# A minibinder against PTS mannose/fructose/sorbose transporter subunit IIB

The target is the PTS mannose/fructose/sorbose transporter subunit IIB from Bacillota.

Target sequence: MIKLLRIDDRLIHGQVAVYWVNATGADTIVIANDKHATNAMLKMSLTVGKPAGSKMEVLTVAKAVDYLNNAANAKRKILLICGSCEDAETLCAGAAEIKEVDLGGIRFAEGRTSISNQVFLVEDDLRHLDAIAGQGRTVYIQEAPSKPKIPLSEIHSIFEKNKK

Starting binder sequence: HLSEEKVLKKLRKAAAKAKKGGAKDNFKDALKIVGKHAEKDVAEEIFEIIDIVLENYEPENEEEEALEYIRLIKFIINFYKYLMKKKNQ

Computed backbone of the complex, before any changes:
Amino acid sequence: MIKLLRIDDRLIHGQVAVYWVNATGADTIVIANDKHATNAMLKMSLTVGKPAGSKMEVLTVAKAVDYLNNAANAKRKILLICGSCEDAETLCAGAAEIKEVDLGGIRFAEGRTSISNQVFLVEDDLRHLDAIAGQGRTVYIQEAPSKPKIPLSEIHSIFEKNKK
Amino acid sequence: HLSEEKVLKKLRKAAAKAKKGGAKDNFKDALKIVGKHAEKDVAEEIFEIIDIVLENYEPENEEEEALEYIRLIKFIINFYKYLMKKKNQ
């Protein structure tokens, strides 16, 4: 069972994973990221953030789709994490079970429009989020489980107001 | 340089101390143990990966900060074991 797909360009860091594992009841963290899955040092760097008692899989996006659709994993309570809106769309296209998509963090960079303190987007990001929502999935910003959700319609409104 | 067993013993002592308090100081001690006693190439890889991890390090309070340092010491132990296994093939 996929409890949540979270988009975070830092993937897993600090206490954020602990909070989200607790909020979702996940027993398994699946990190879908080609760069980290294919570099042993980068893959191992992610284990610092792994909550005690959780299983962690670091997979390419393609292998994460295979993992999510494998019947052997059907009873796992999965917190799914990827680093971009593009990868989130690919995951959603490959795994129909994904219901909720939390845009948790995309850091500031030149050319990005501020949406919240932790979310900065470009137009292509919005196109990916719209595609995800168009397939019947719920998309929102929620930085932490205790914070209110910002729905996709409000994300668009903020983007149009702040873009330049 | 000390043997793998002696380096691990010192690092595990730092981890045990960090759980009792002074987690930041014991993390610094773990780095000193690596720098002083591990082989140079192993120490350099450990310092490189720790720099990568710390780029994303943003604790909200002292309690979270202490937990992160304890995790970092445990990670150093596991990564050191990994590197030593890799060297010995």

Every structure and every effect on binding described here is a computed prediction, not a measurement.

## Design 1: L72V

Leu72, in helix 4 of the binder, only grazes the target's Val48. With L72V, predicted binding comes out about equal to that of the starting design, which remains the incumbent, the best design so far.

Valine grazes Val48 just as leucine does, so the difference in size probably matters little here. Elsewhere, binder Glu68 loses its contact with target Gly14 and its hydrogen bond to the backbone of target Gln15, at no evident net cost.

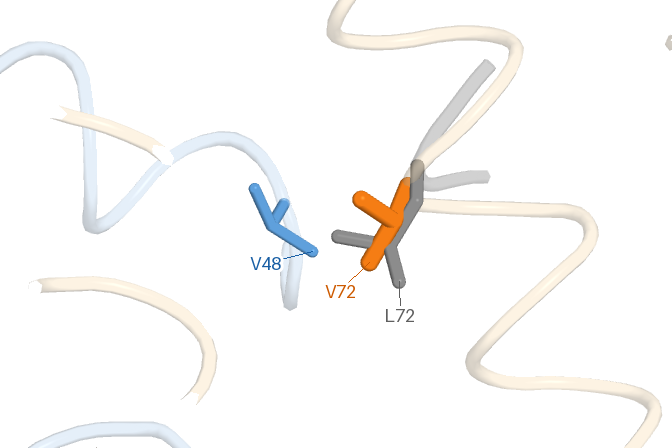
L72V beside target Val48, with the old side chain in gray, the new one in orange and the target in blue. These views use one predicted model apiece and draw its polar contacts as dashes; some don't hold up in repeat predictions, and the text doesn't count them.

## Design 2: N56E

Asn56, in the binder's helix 3, rests against Arg10 in a target loop. Carrying N56E, the binder is predicted to bind more weakly than the incumbent, and the mutation is dropped.

A carboxylate near an arginine might promise a salt bridge, but the model finds no reliable placement for this variant. Its contacts therefore cannot explain the loss.

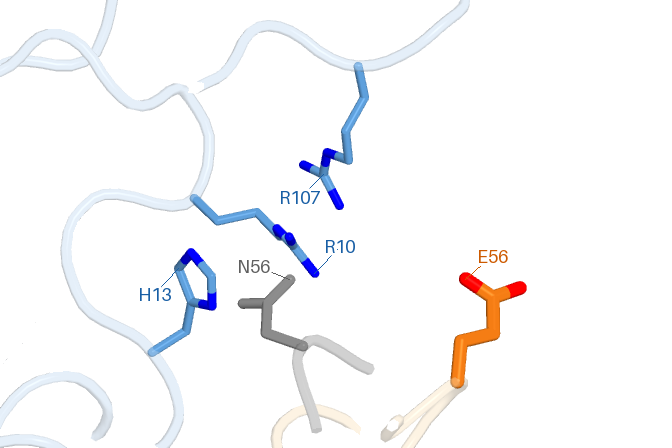
N56E, overlaid on the earlier design's pose, with target Arg10, His13 and Arg107.

## Design 3: Y82L

Tyr82, in the binder's helix 4, lies against Met44 on a target helix. For Y82L, the model expects binding to fall, so tyrosine stays.

The variant has no well-defined bound arrangement. Leucine is hydrophobic but shorter than tyrosine, and it may lack the reach and the broad ring face that suit a methionine partner.

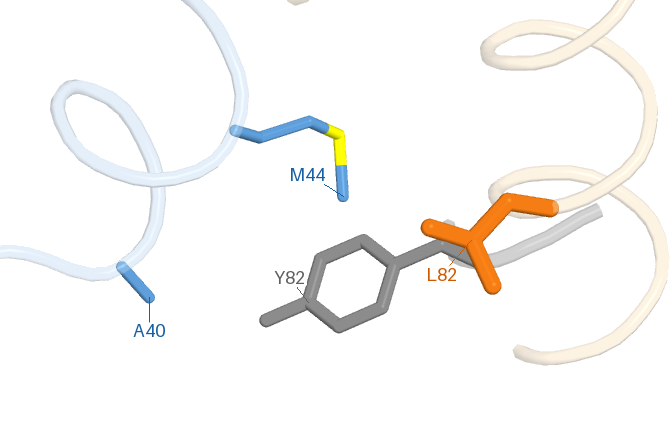
Y82L with target Ala40 and Met44.

## Design 4: F79Y

Binder Phe79, a turn earlier in helix 4, also contacts target Met44. The F79Y variant is predicted to engage the target less strongly than the incumbent does, and it is set aside.

How this variant sits on the target is uncertain. The mutation adds only a hydroxyl, which suggests that extra length or polarity is unwelcome beside the nonpolar methionine side chain.

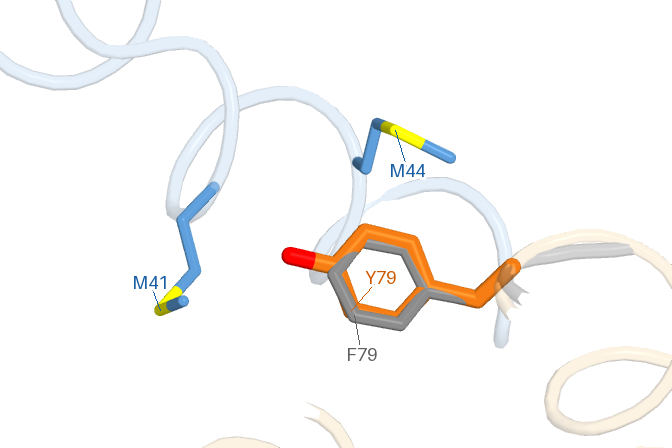
F79Y, superimposed on the earlier design's pose, with target Met41 and Met44.

## Design 5: V53L

Val53, in the binder's helix 3, sits against Ser45 and Val48 of the target helix. Applied to this binder, V53L is predicted to be detrimental to binding, and valine is retained.

The model cannot place the variant with confidence. Leucine is longer than valine and branches farther from the backbone, so one possibility is that it crowds a spot where the helices approach closely.

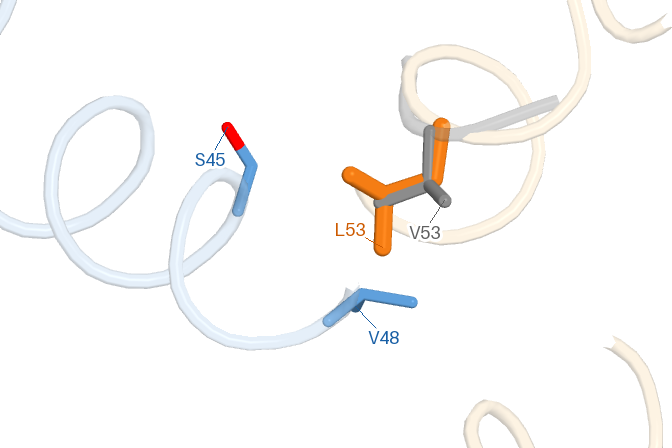
V53L, overlaid on the earlier design's pose, with target Ser45 and Val48.

## Design 6: F75L

Phe75, in the binder's helix 4, presses against target Met44 and Val48. The calculations indicate that F75L strongly favors complex formation, and this variant becomes the incumbent.

Leu75 keeps those partners and adds target Ser45, while the binder shifts on the target. Binder Phe79 now reaches target Met41, and binder Glu55 gains a backbone hydrogen bond with target Arg107. Binder Ile49 exchanges target Met44 and Ser45 for Leu42, and binder Ile52 leaves target Met41. A smaller, nonaromatic side chain plausibly lets the helices settle into a better fit, so the gain may belong to the whole rearrangement.

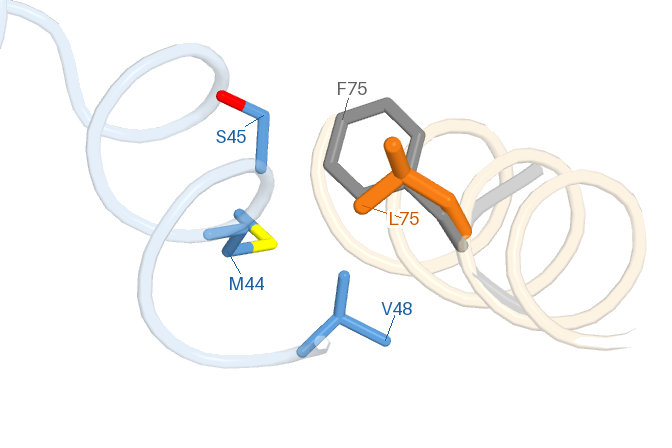
F75L, with the old binder superimposed on the new pose, beside target Met44, Ser45 and Val48.

## Design 7: E64D

In the new incumbent, Glu64 of helix 4 forms a hydrogen bond to the backbone of target Gln15. With E64D, computed binding comes out about level with the incumbent's, and the mutation is not adopted.

Aspartate keeps the charge but is a methylene shorter, and it only brushes Gln15. The lost hydrogen bond seems to be worth little, perhaps because water can satisfy the same groups.

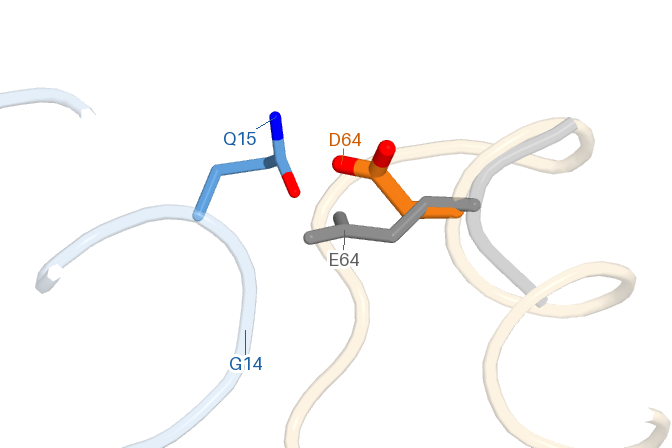
E64D with target Gly14 and Gln15.

## Design 8: K74L

Lys74, in the binder's helix 4, leans on target Val48. Carrying K74L, the binder is expected to bind much as the incumbent does, so lysine stays.

Leu74 makes no persistent contact with the target. The lysine's contact is apparently dispensable, and a more hydrophobic side chain has little to offer the interface if it does not stay against a partner.

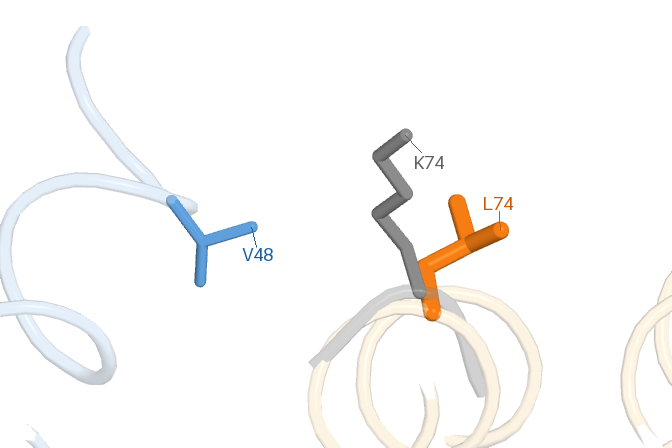
K74L with target Val48.

## Design 9: Y82L

With Leu75 in place, binder Tyr82 spans target Ala40, Met41 and Met44. For Y82L in this setting, the model expects binding to fall, and the incumbent stands.

Leu82 makes only glancing contact with those same residues. This supports the reading of design 3: the position seems to need enough reach to cover the patch, and hydrophobicity alone does not supply it.

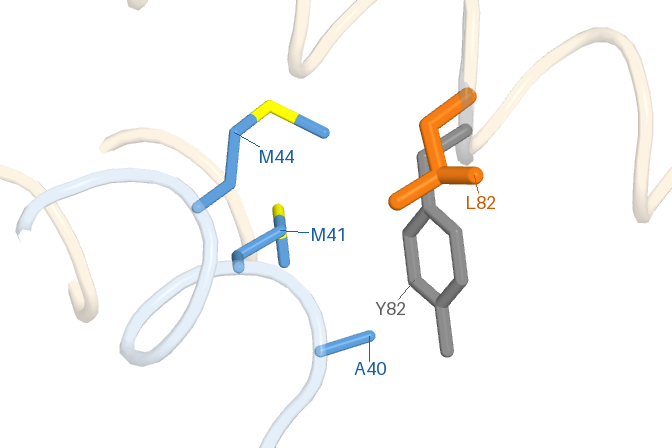
Y82L with target Ala40, Met41 and Met44.

## Design 10: I49E

Ile49, in the binder's helix 3, nestles against target Met41 and Leu42. The I49E variant is predicted to engage the target far less strongly than the incumbent does, and it is discarded.

Glu49 still touches Met41 and forms a hydrogen bond to target Asn39, but it loses Leu42. Binder Val53 also gains contact with target Ser45. The new interactions probably cannot repay the lost nonpolar packing and the cost of partly stripping water from a carboxylate.

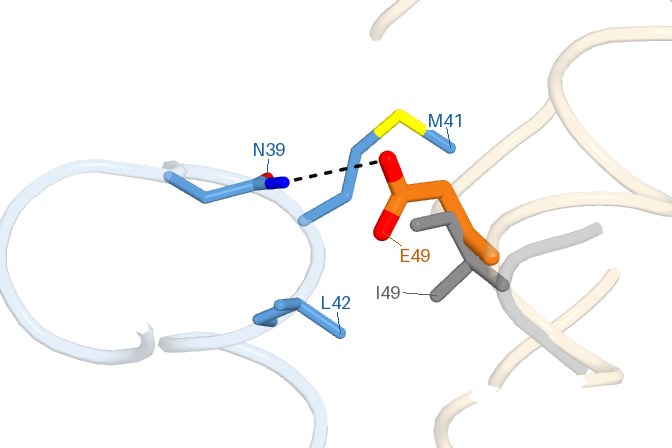
I49E with target Asn39, Met41 and Leu42.

## Design 11: N56K

In the incumbent, Asn56 lies against target Arg10 and forms a hydrogen bond to target Arg107. Applied to this binder, N56K is predicted to be neutral for binding, and asparagine is kept.

Lys56 stays against Arg10, adds a backbone hydrogen bond with it, and bonds to target His36 instead of Arg107. The flexible lysine appears to trade one set of polar contacts for another of similar worth, despite the positive charges nearby.

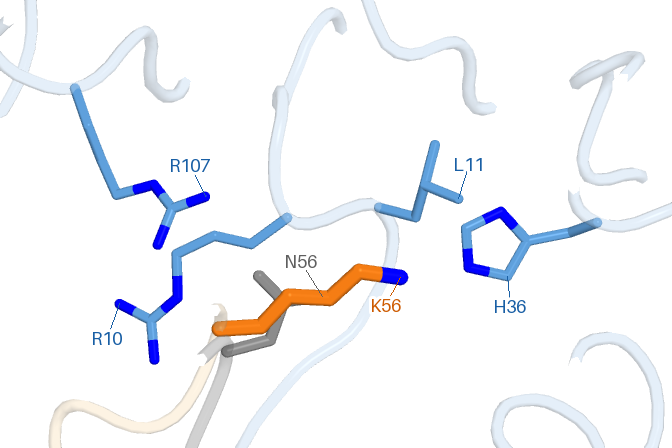
N56K with target Arg10, Leu11, His36 and Arg107.

## Design 12: F79L

Phe79, in the binder's helix 4, now lies against target Met41 and Met44. The calculations indicate that F79L favors complex formation, and it joins F75L in the incumbent.

Leu79 touches the same methionines, so a change of partners does not explain the gain. Given the loss with tyrosine in design 4, albeit in the starting binder, a compact aliphatic group may simply fit here better than a ring.

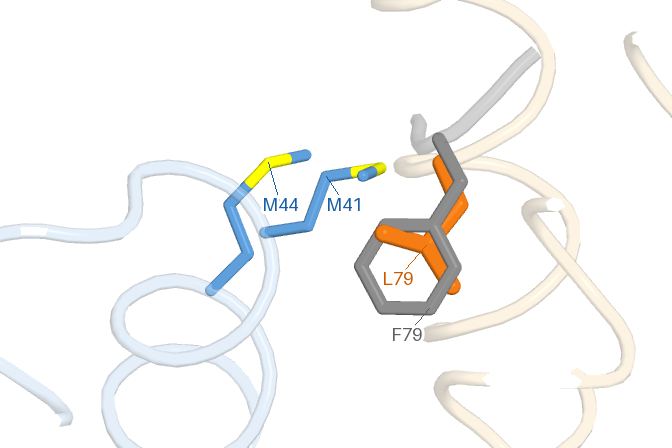
F79L with target Met41 and Met44.

## Design 13: N56W

In the updated incumbent, Asn56 of helix 3 rests on target Arg10. With N56W, predicted binding comes out weaker than for the incumbent, which is unchanged.

Trp56 lies against target Arg10 and Arg107 and makes a backbone hydrogen bond with Arg10, while binder Arg71 loses contact with target Gly49. Indole rings often pair well with arginine, but accommodating this bulky one may disturb the fit elsewhere.

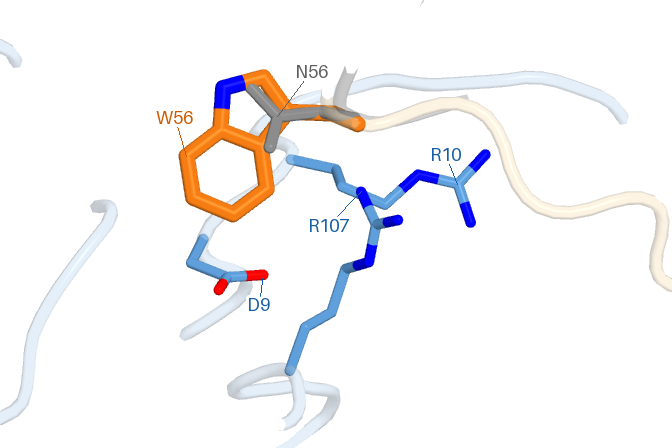
N56W with target Asp9, Arg10 and Arg107.

## Design 14: Y82V

Binder Tyr82 still covers target Ala40, Met41 and Met44. Carrying Y82V, the binder is predicted to bind far more weakly than the incumbent, and tyrosine is retained.

No dependable bound structure emerges. Valine is shorter even than leucine, so the larger loss is consistent with a need for reach. Its branching next to the backbone also makes it a poorer helix former, which may add to the penalty.

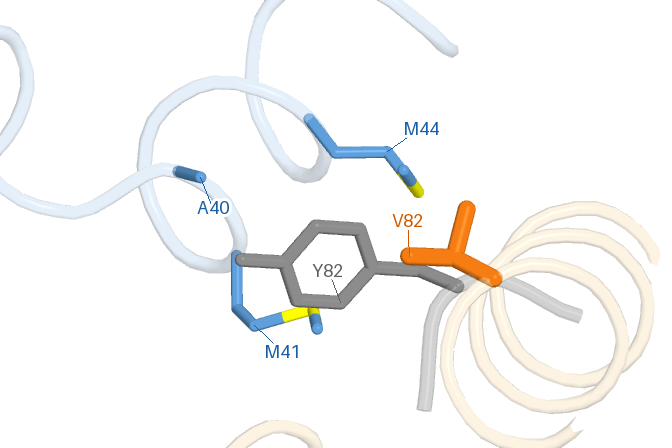
Y82V with target Ala40, Met41 and Met44.

## Design 15: E68F

Glu68, in the binder's helix 4, forms a hydrogen bond to the backbone of Gly14 in a target loop. For E68F, the model expects binding to rise, and the mutation is carried forward with F75L and F79L.

Phe68 gives up that bond and settles against target Val48 as the binder shifts. Binder Val53 gains contact with Val48 too, binder Tyr57 meets target Gly14, and binder Glu60 forms a hydrogen bond to target Tyr19. Binder Ile52 and Arg71 lose touch with target Leu42 and Gly49, respectively. Fuller nonpolar cover of Val48 probably outweighs the losses, although the binder's new loop contacts may also contribute.

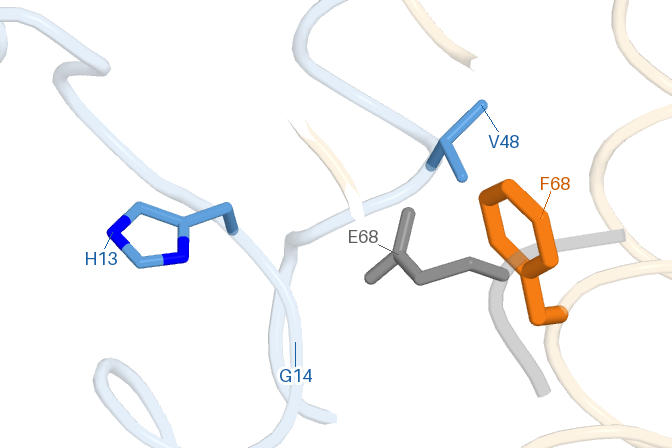
E68F with target His13, Gly14 and Val48.

## Design 16: E64Q

In this incumbent, Glu64 lies against target Gln15 and forms a hydrogen bond to its backbone. The E64Q variant is predicted to engage the target about as strongly as the incumbent does, and it is not taken forward.

Gln64 remains against Gln15 but no longer makes the hydrogen bond. Neither that bond nor the negative charge appears to matter much.

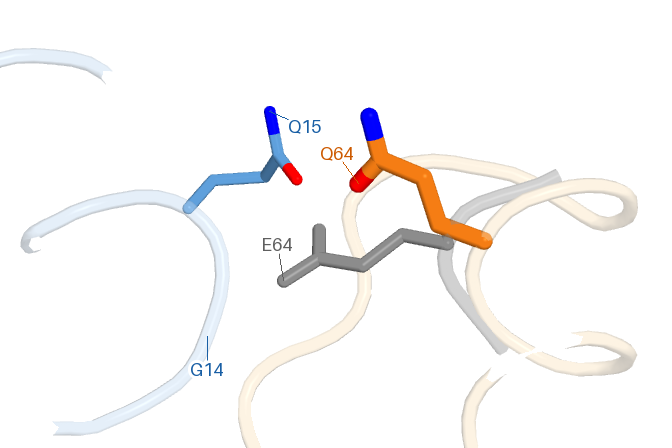
E64Q with target Gly14 and Gln15.

## Design 17: I49F

Binder Ile49 continues to contact target Met41 and Leu42 from helix 3. Applied to this binder, I49F is predicted to be highly detrimental to binding, so isoleucine stays.

The model settles on no trustworthy arrangement of the complex, which leaves the cause uncertain. A large, rigid ring may not fit the space. Together with I49E, the result suggests that this site selects for shape as well as nonpolar character.

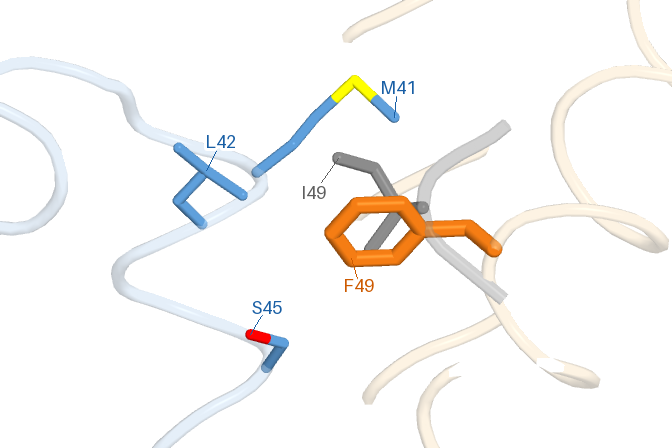
I49F with target Met41, Leu42 and Ser45.

## Design 18: E64D

Binder Glu64, which touches target Gln15 and bonds to its backbone, is shortened to aspartate, this time with Phe68 and Leu79 present. The calculations indicate that E64D is roughly neutral toward complex formation, and the incumbent stands.

Asp64 only skims Gln15, as in design 7. The similar outcome in a different background strengthens the inference that this contact contributes little.

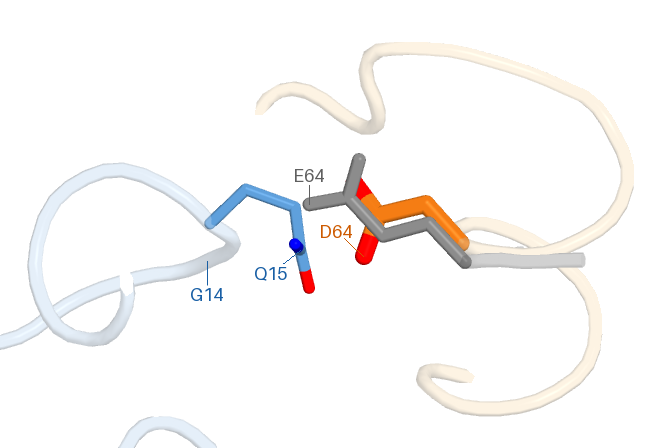
E64D beside target Gly14 and Gln15.

## What the target wants from a binder

The best design overall is design 15, which carries E68F, F75L and F79L. It is predicted to bind far better than the starting design, and its interface is modelled with confidence.

Final binder sequence: HLSEEKVLKKLRKAAAKAKKGGAKDNFKDALKIVGKHAEKDVAEEIFEIIDIVLENYEPENEEEEALFYIRLIKLIINLYKYLMKKKNQ

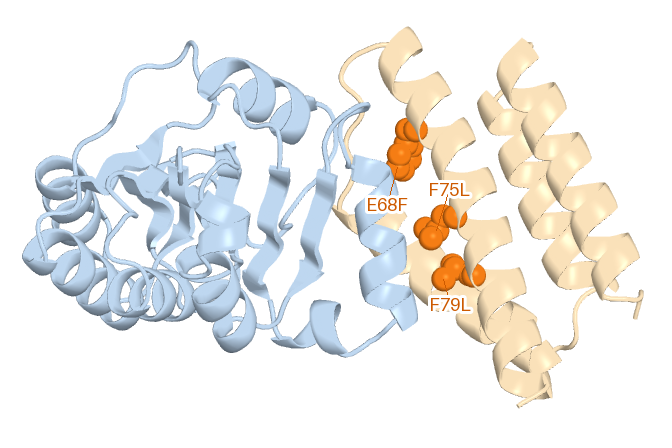
The whole final complex, with the target in pale blue, the binder in pale orange and the side chains that differ from the start as orange spheres.

The predictions favor a closely fitted nonpolar surface, built from binder helices 3 and 4, against the target's helical stretch of Ala40, Met41, Leu42, Met44, Ser45 and Val48. In the middle of this surface they prefer aliphatic side chains of moderate size: leucine over phenylalanine at binder positions 75 and 79, isoleucine at 49 and valine at 53. At its ends they favor aromatic rings, with binder Tyr82 covering target Ala40, Met41 and Met44, and binder Phe68 meeting target Val48.

Polar contacts border this core. Binder Asn56 meets target Arg10 and Arg107, and lysine is predicted to serve about as well there. Binder position 64, beside target Gln15, accepts glutamate, aspartate or glutamine. Binder Glu60 bonds to target Tyr19, and binder Arg71 to the backbone of target Val48 and Lys50, though no mutation tests their worth. The substitutions at binder positions 72 and 74 make little predicted difference.

The predictions argue against a negative charge or a ring at binder position 49, leucine at 53, glutamate or tryptophan at 56, tyrosine at 79 and shorter aliphatic side chains at 82. Across the core, they reward matching each side chain's size and shape to its place, since one hydrophobic residue often cannot stand in for another.